Student: The target is an LXG domain-containing protein from Bacillaceae: MIKLEENQHILIKEYQDLLITVEEALEYIVASFDNLEKTEGDRLLLDVFQALSHIASTSEQLSRLFEKESPALEGAFASFQEVAEKAAMLEGNFGDLEKKQAIIREQLYPAYTGWSQRVQQELASYTQS

The starting antibody Fv, numbered sequentially along each of its heavy (HC) and light (LC) chains, is: VH: QVQLQESGPGLVKPSETLSLTCTVSGFSISDALWHWVRQAPGKGLEWLGVIVDTGAARYNTPFTSRLTISVDTSKNQFSLKLSSVTAADTAVYYCARLATLEETHWGQGTLVTVSS VL: EIVLTQSPDFQSVTPKEKVTITCRASQSVFNSLHWYQQKPDQSPKLLIKHASTLVSGIPSRFSGSGSGTDFTLTINSLEAEDAATYYCQQYFLATATFGQGTKLEIK

This is the structural model for those sequences.
Amino acid sequence: MIKLEENQHILIKEYQDLLITVEEALEYIVASFDNLEKTEGDRLLLDVFQALSHIASTSEQLSRLFEKESPALEGAFASFQEVAEKAAMLEGNFGDLEKKQAIIREQLYPAYTGWSQRVQQELASYTQS
Amino acid sequence: QVQLQESGPGLVKPSETLSLTCTVSGFSISDALWHWVRQAPGKGLEWLGVIVDTGAARYNTPFTSRLTISVDTSKNQFSLKLSSVTAADTAVYYCARLATLEETHWGQGTLVTVSS
Amino acid sequence: EIVLTQSPDFQSVTPKEKVTITCRASQSVFNSLHWYQQKPDQSPKLLIKHASTLVSGIPSRFSGSGSGTDFTLTINSLEAEDAATYYCQQYFLATATFGQGTKLEIK
Repeated sequence: MIKLEENQHILIKEYQDLLITVEEALEYIVASFDNLEKTEGDRLLLDVFQALSHIASTSEQLSRLFEKESPALEGAFASFQEVAEKAAMLEGNFGDLEKKQAIIREQLYPAYTGWSQRVQQELASYTQS
Repeated sequence: QVQLQESGPGLVKPSETLSLTCTVSGFSISDALWHWVRQAPGKGLEWLGVIVDTGAARYNTPFTSRLTISVDTSKNQFSLKLSSVTAADTAVYYCARLATLEETHWGQGTLVTVSS
Repeated sequence: EIVLTQSPDFQSVTPKEKVTITCRASQSVFNSLHWYQQKPDQSPKLLIKHASTLVSGIPSRFSGSGSGTDFTLTINSLEAEDAATYYCQQYFLATATFGQGTKLEIK
């Protein structure tokens, strides 16, 4: 098990906090489809996309950090591809509210939560010690 | 037939604000994401930002302090304002629809020169 | 920030030859990559979408391949009208960045 520097512990903590924040944002969007104004919903979704991009970038950075230590973590970071594919479906449907909501509820949110849980599960052994 | 057309002043003085408007015809501005891209003479393409019809926008990181993109759905237009310009902001400015799963559309581009 | 690096920056090519242009991303963009052709004083023209899908109306001598961080645009049997500058562009998660461009000239 590698020994992490203090700045690397801070990076992982911030990453974990961001994963939770995005999950909460998606959950809020899904729960609020009927009441969320298009303006607020579009702003939140663009914020989620920006956060997902940051998550993807940080995931690659962490993948390099752990590449010799944990094939399971490397595989977990790589599976973000499924989340990215579901997010890409939204770009073609941005003007179609019903399709957008269905993609978020049935595709993106489940893919994100499954991926996030896997990554956090694999990271737990490195943040508990 | 979808067409995008940039308009605005071709000459801007240093430290002032560059302002451009893109007029969209043949397609509702409400149905897509809309982008600004620029190209300095002899250089490559540089993404500036994106906006949706509701006014929600994202900007490329170097421009977050100087760039504002806005939309006017009643005129089917979206606009760019870049503050505190220098000669480095001299470029051809394009408005574009860069949709991933559908056709892309680009304006003709308009040259803006920053010169004292 | 995702950086796209193209290779080569410039190439002088004989007609009928095969040309290969590469684009490397600083992190995975999966399949969210486009290829454009730009001739002087013209807007960019989409050639390949989604890493490998040929756009309707583009000659079949153009093809794209790759995923993740490594992408390739191939022109089989170059023609004179293919002299242009070529760009890769990522569109990962509603962003866009461009490679620096590859200029092709005819010998």

Tutor: Every structure and outcome here comes from a prediction, and none from an experiment.

Student: What does the first round, HC Thr100Asn with LC Ser28His/Ala94Trp, do?

Tutor: HC Thr100 and the LC Ala94 backbone hydrogen-bond to target Glu91, Ala94 rests against target Phe49, and the LC Ser28 backbone bonds to target Glu60. By the model, the variant is far less likely to bind. No reliable pose emerges. Tryptophan may crowd its site, but no single replacement can be blamed.

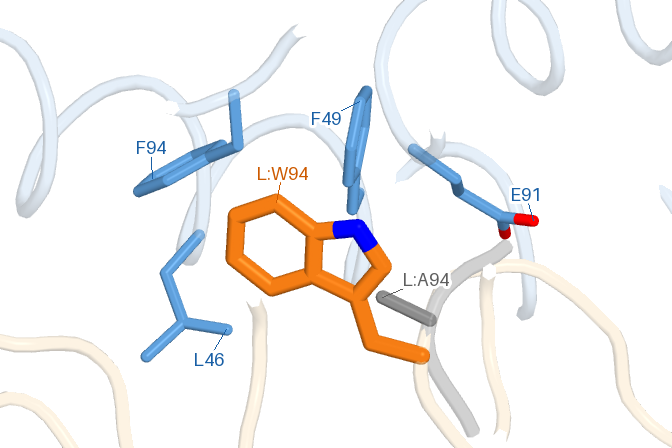
LC Ala94Trp is shown by target Leu46, Phe49, Glu91 and Phe94, with the old side chain gray, the new orange and the target's residues blue. Only one of the repeated predictions is pictured each time, with dashes for its possible hydrogen bonds; only those that persist from model to model count as bonds in the text.

Student: What about LC Ser28Asn/Tyr91Lys/Phe92Leu?

Tutor: Ser28 meets target Glu60, Tyr91 grazes target Glu91, and Phe92 lies against target Ala56 and Ala84. Predicted binding becomes much less likely than for the start, which remains the incumbent. The antibody's placement is too uncertain to reveal why.

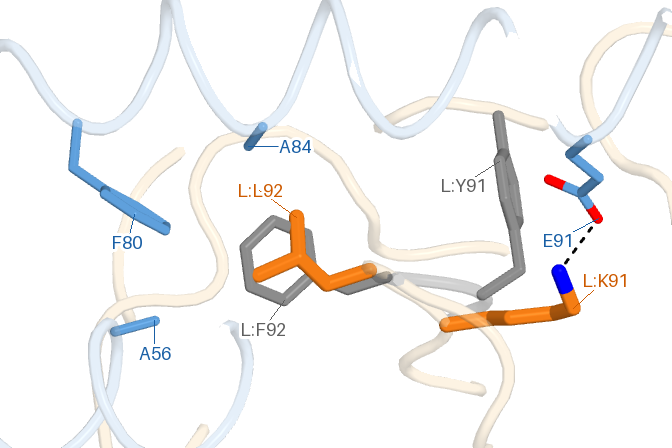
LC Tyr91Lys/Phe92Leu is shown with target Ala56, Phe80, Ala84 and Glu91.

Student: And HC Asp53Tyr/Thr54Gln/Thr100Arg?

Tutor: Asp53 forms a salt bridge with target Lys38, while Thr54 and Thr100 hydrogen-bond to target Asp42 and Glu91 respectively. The model finds this variant less likely to bind, and gives no dependable pose. Losing the charge pair could matter, as could enlarging all three side chains.

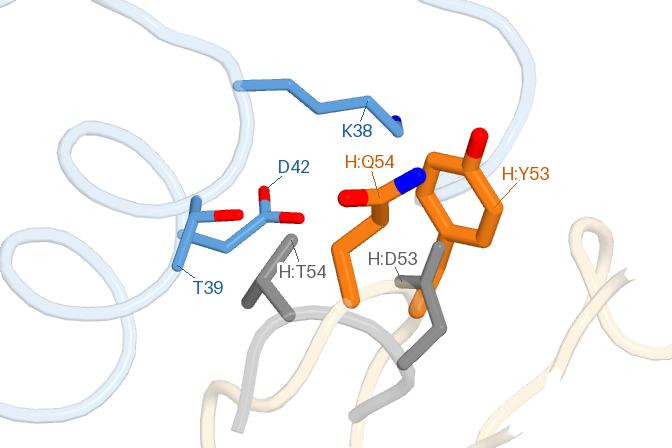
HC Asp53Tyr/Thr54Gln appears beside target Lys38, Thr39 and Asp42.

Student: What happens with HC Leu33Arg?

Tutor: Leu33, in the first heavy-chain loop, sits against target Phe94. With arginine, binding is far less likely in the model. The new contacts are uncertain, but a long, charged side chain plausibly fits poorly where a hydrocarbon meets that ring.

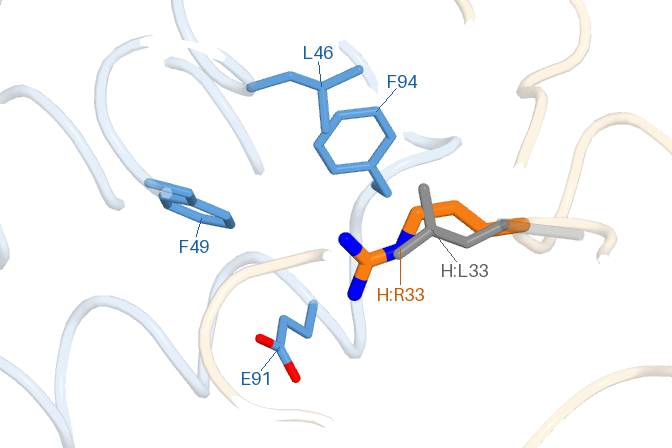
HC Leu33Arg is drawn with target Leu46, Phe49, Glu91 and Phe94.

Student: How does LC Phe92Leu fare alone?

Tutor: The ring covers target Ala56 and Ala84. Its replacement is predicted to make binding less likely, and no trustworthy pose results. Alanines leave room on a helical surface, which a broad ring probably fills better than leucine does.

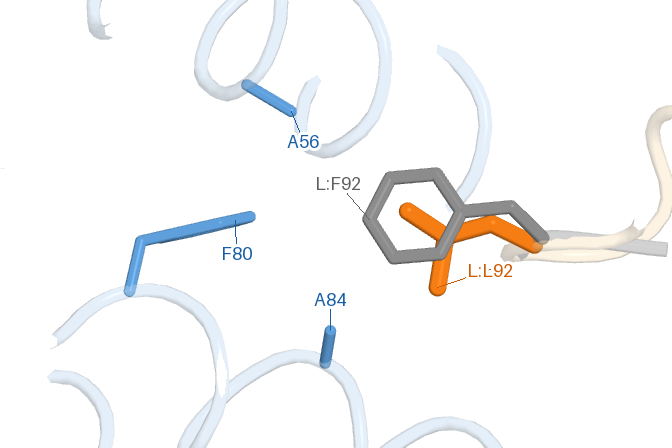
LC Phe92Leu is shown among target Ala56, Phe80 and Ala84.

Student: And LC Tyr91Asp?

Tutor: This tyrosine only brushes target Glu91. The modelled likelihood of binding is about unchanged, and the incumbent stays. Aspartate puts a negative charge near that glutamate, and HC Thr54 loses contact with target Thr39. The contacts do not explain why these changes are tolerated.

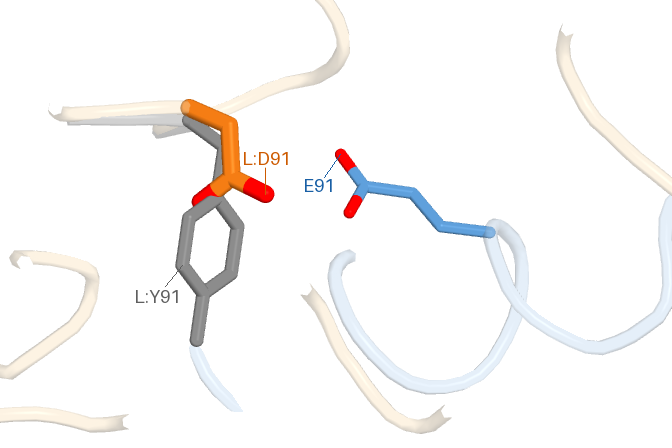
LC Tyr91Asp appears with target Glu91.

Student: What does HC Thr54Ser do?

Tutor: Thr54 nestles against target Lys38, Thr39 and Asp42, hydrogen-bonding to the last. By the model, the serine variant is far more likely to bind, and it becomes the incumbent. Serine keeps those contacts and adds a backbone hydrogen bond to target Thr39. Shedding a methyl group while keeping the hydroxyl may let the loop settle better against the helix.

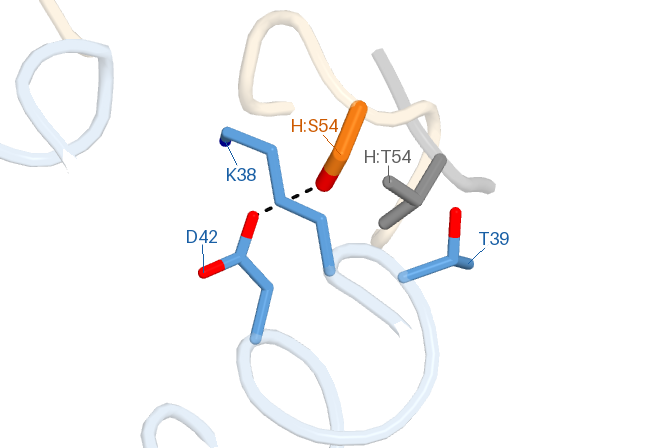
HC Thr54Ser is shown against target Lys38, Thr39 and Asp42.

Student: On that background, what about HC Ala99Val?

Tutor: Ala99 has only a glancing contact with target Glu91. Valine leaves the design less likely to bind, according to the model. It makes no consistent target contact, so its branched bulk may instead disturb the third heavy-chain loop.

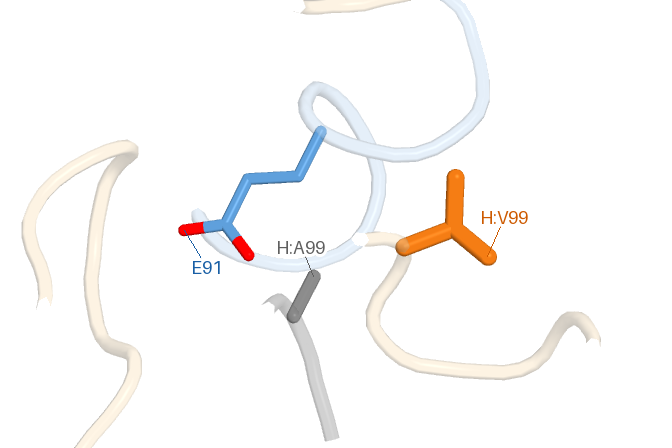
HC Ala99Val is drawn with target Glu91.

Student: And LC Gln27His/Tyr91Glu?

Tutor: In the incumbent, Gln27 hydrogen-bonds to target Ser57, and Tyr91 now bonds to target Glu91. The pair makes predicted binding far less likely. Neither new residue holds a target contact, and HC Leu33 loses touch with target Glu91. The missing hydrogen bonds are a plausible cause, though their shares cannot be separated.

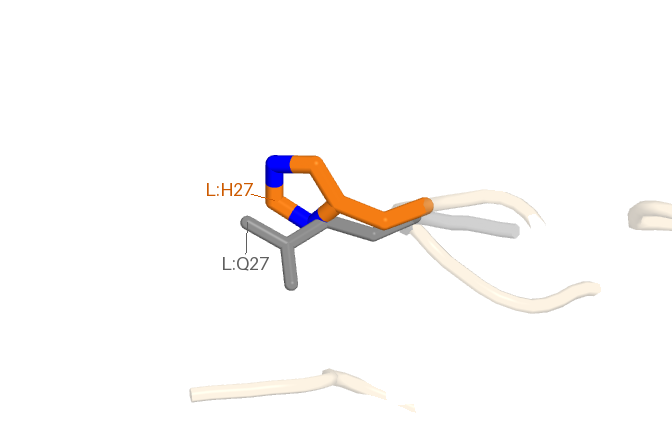
LC Gln27His is shown with the old binder laid onto the new pose and no target residue near enough to draw.

Student: What comes of LC Phe30Tyr/Ala94Ser?

Tutor: Phe30 lies on target Ala56 and Phe80, while Ala94 skims target Leu46, Phe49 and Glu91. The model rates this design more likely to bind, so both replacements carry forward. Tyr30 meets target Glu60 and Phe80, Ser94 touches only lightly, and LC Phe92 shifts from target Ala56 to Leu52. A ring with a hydroxyl may suit this partly polar patch, but either replacement could be responsible.

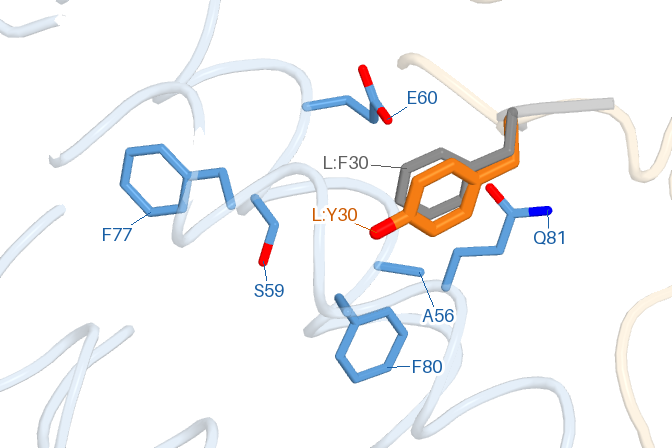
LC Phe30Tyr is shown amid target residues including Ala56, Glu60, Phe80 and Gln81.

Student: How about HC Gly55Leu/Leu101Phe?

Tutor: Gly55 has no regular partner, and Leu101 rests on target Ala88. Binding comes out less likely in the prediction. Leu55 just reaches target Arg43, Phe101 stays on Ala88, and HC Arg58 picks up target Leu46. The larger residues add little contact, and the loop may need glycine's flexibility.

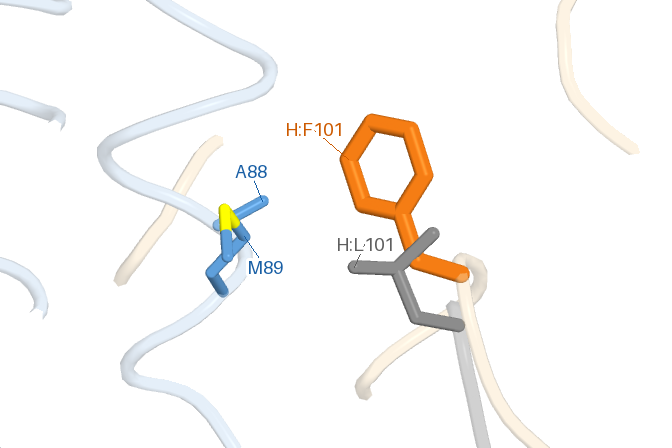
HC Leu101Phe appears beside target Ala88 and Met89.

Student: And LC Tyr91Leu?

Tutor: In this incumbent, the tyrosine again only grazes target Glu91. The variant is far less likely to bind, by the model. Leucine grazes the same residue, while contacts shift elsewhere: HC Leu33 loses target Glu91, and HC Arg58 moves its packing from target Gln50 to Leu46. Since aspartate is tolerated in the starting design, polarity may matter here, but the direct contacts do not explain so large a drop.

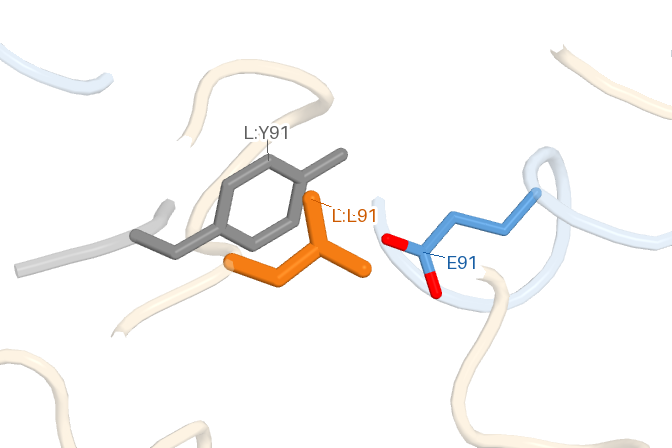
LC Tyr91Leu is drawn with target Glu91.

Student: What does HC Ala32Gly/Leu33Val/Arg58Gln give?

Tutor: Ala32 brushes target Glu91, and Leu33 lies against target Glu91 and Phe94. Arg58 has a salt bridge to target Asp47 and a hydrogen bond to target Gln50. This combination is predicted to be more likely to bind and takes over as incumbent. Gly32 and Val33 keep the same partners, while Gln58 rests on target Leu46 and bonds to its backbone. Elsewhere, LC Tyr30 and Ser67 gain hydrogen bonds to target Gln81 and Arg64 respectively. Smaller side chains may seat the whole antibody better, though the credit belongs to the set.

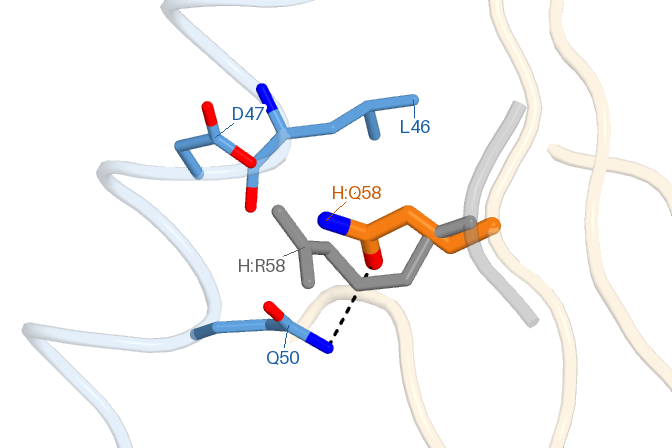
HC Arg58Gln is shown with target Leu46, Asp47 and Gln50.

Student: What about HC Ser54Tyr/Gln58Phe?

Tutor: Ser54 bonds to target Thr39 and Asp42, and Gln58 to the target Leu46 backbone. The model makes binding much less likely and cannot place the antibody with confidence. The rings may be too bulky, and phenylalanine cannot supply glutamine's side-chain hydrogen bonding.

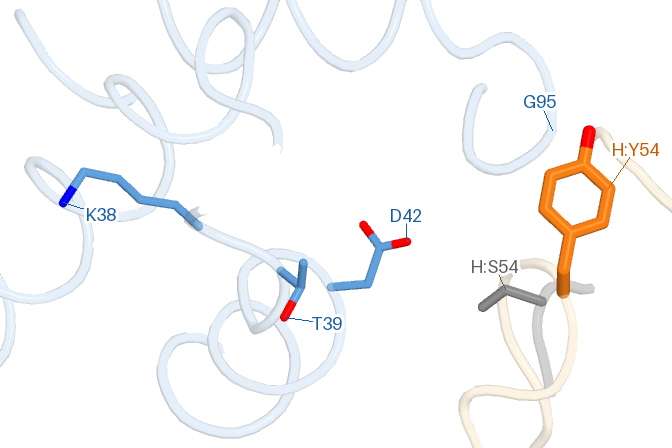
HC Ser54Tyr appears with target Lys38, Thr39, Asp42 and Gly95.

Student: And HC Ala57Ser?

Tutor: Ala57 makes faint contact with target Leu46. With serine, the design is far less likely to bind in the prediction. The faint contact persists, but the bonds from LC Tyr30 to target Gln81 and LC Ser67 to target Arg64 disappear. That suggests a shift in overall seating, which the local contact does not explain.

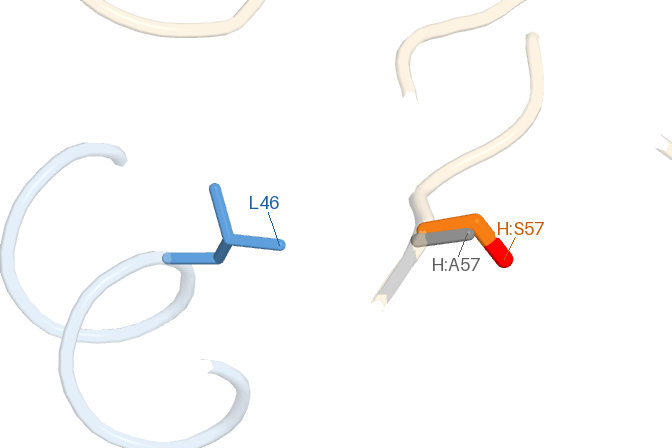
HC Ala57Ser is drawn beside target Leu46.

Student: How does LC Tyr91Arg/Ser94Asn fare?

Tutor: Here Tyr91 hydrogen-bonds to target Glu91, and Ser94 sits against target Phe49. Modelled binding is far less likely, with no reliable pose to inspect. Arginine might seem a natural partner for glutamate, but either new side chain may fit poorly.

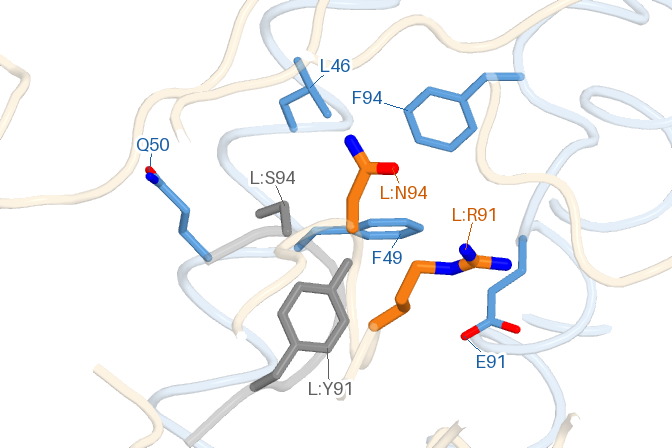
LC Tyr91Arg/Ser94Asn is shown with target Leu46, Phe49, Gln50, Glu91 and Phe94.

Student: Which design ranks highest overall?

Tutor: The one carrying HC Ala32Gly/Leu33Val/Thr54Ser/Arg58Gln and LC Phe30Tyr/Ala94Ser. By the model, it is far more likely to bind than the start, and its interface is confidently predicted. Its sequence is: VH: QVQLQESGPGLVKPSETLSLTCTVSGFSISDGVWHWVRQAPGKGLEWLGVIVDSGAAQYNTPFTSRLTISVDTSKNQFSLKLSSVTAADTAVYYCARLATLEETHWGQGTLVTVSS VL: EIVLTQSPDFQSVTPKEKVTITCRASQSVYNSLHWYQQKPDQSPKLLIKHASTLVSGIPSRFSGSGSGTDFTLTINSLEAEDAATYYCQQYFLSTATFGQGTKLEIK

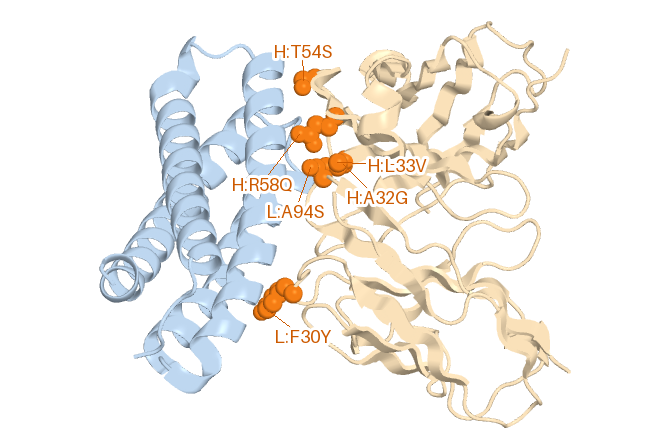
The whole final complex is shown with the target pale blue, the binder pale orange and side chains that differ from the start as orange spheres.

Student: So what does this target want from a binder?

Tutor: The predictions favor a small hydroxyl side chain at HC 54, against target Thr39 and Asp42; serine there is the only gain traced to a single replacement. They also favor an aromatic ring over leucine at LC 92, in the patch around target Ala56, Phe80 and Ala84, and a modest hydrophobic residue at HC 33 against target Phe94.

Polar contacts complete the modelled interface. HC Asp53 pairs with target Lys38, HC Thr100 and LC Tyr91 bond to target Glu91, and LC Gln27 bonds to target Ser57. HC Gln58 at target Leu46 and LC Tyr30 at target Gln81 are supported only as parts of combinations.

The predictions argue against arginine at HC 33, serine at HC 57, valine at HC 99 and leucine at LC 91. Larger residues at HC 54, HC 100 and LC 94 are suspect too, though they appear only alongside other replacements. Even a position that scarcely reaches the target should not be assumed free to change.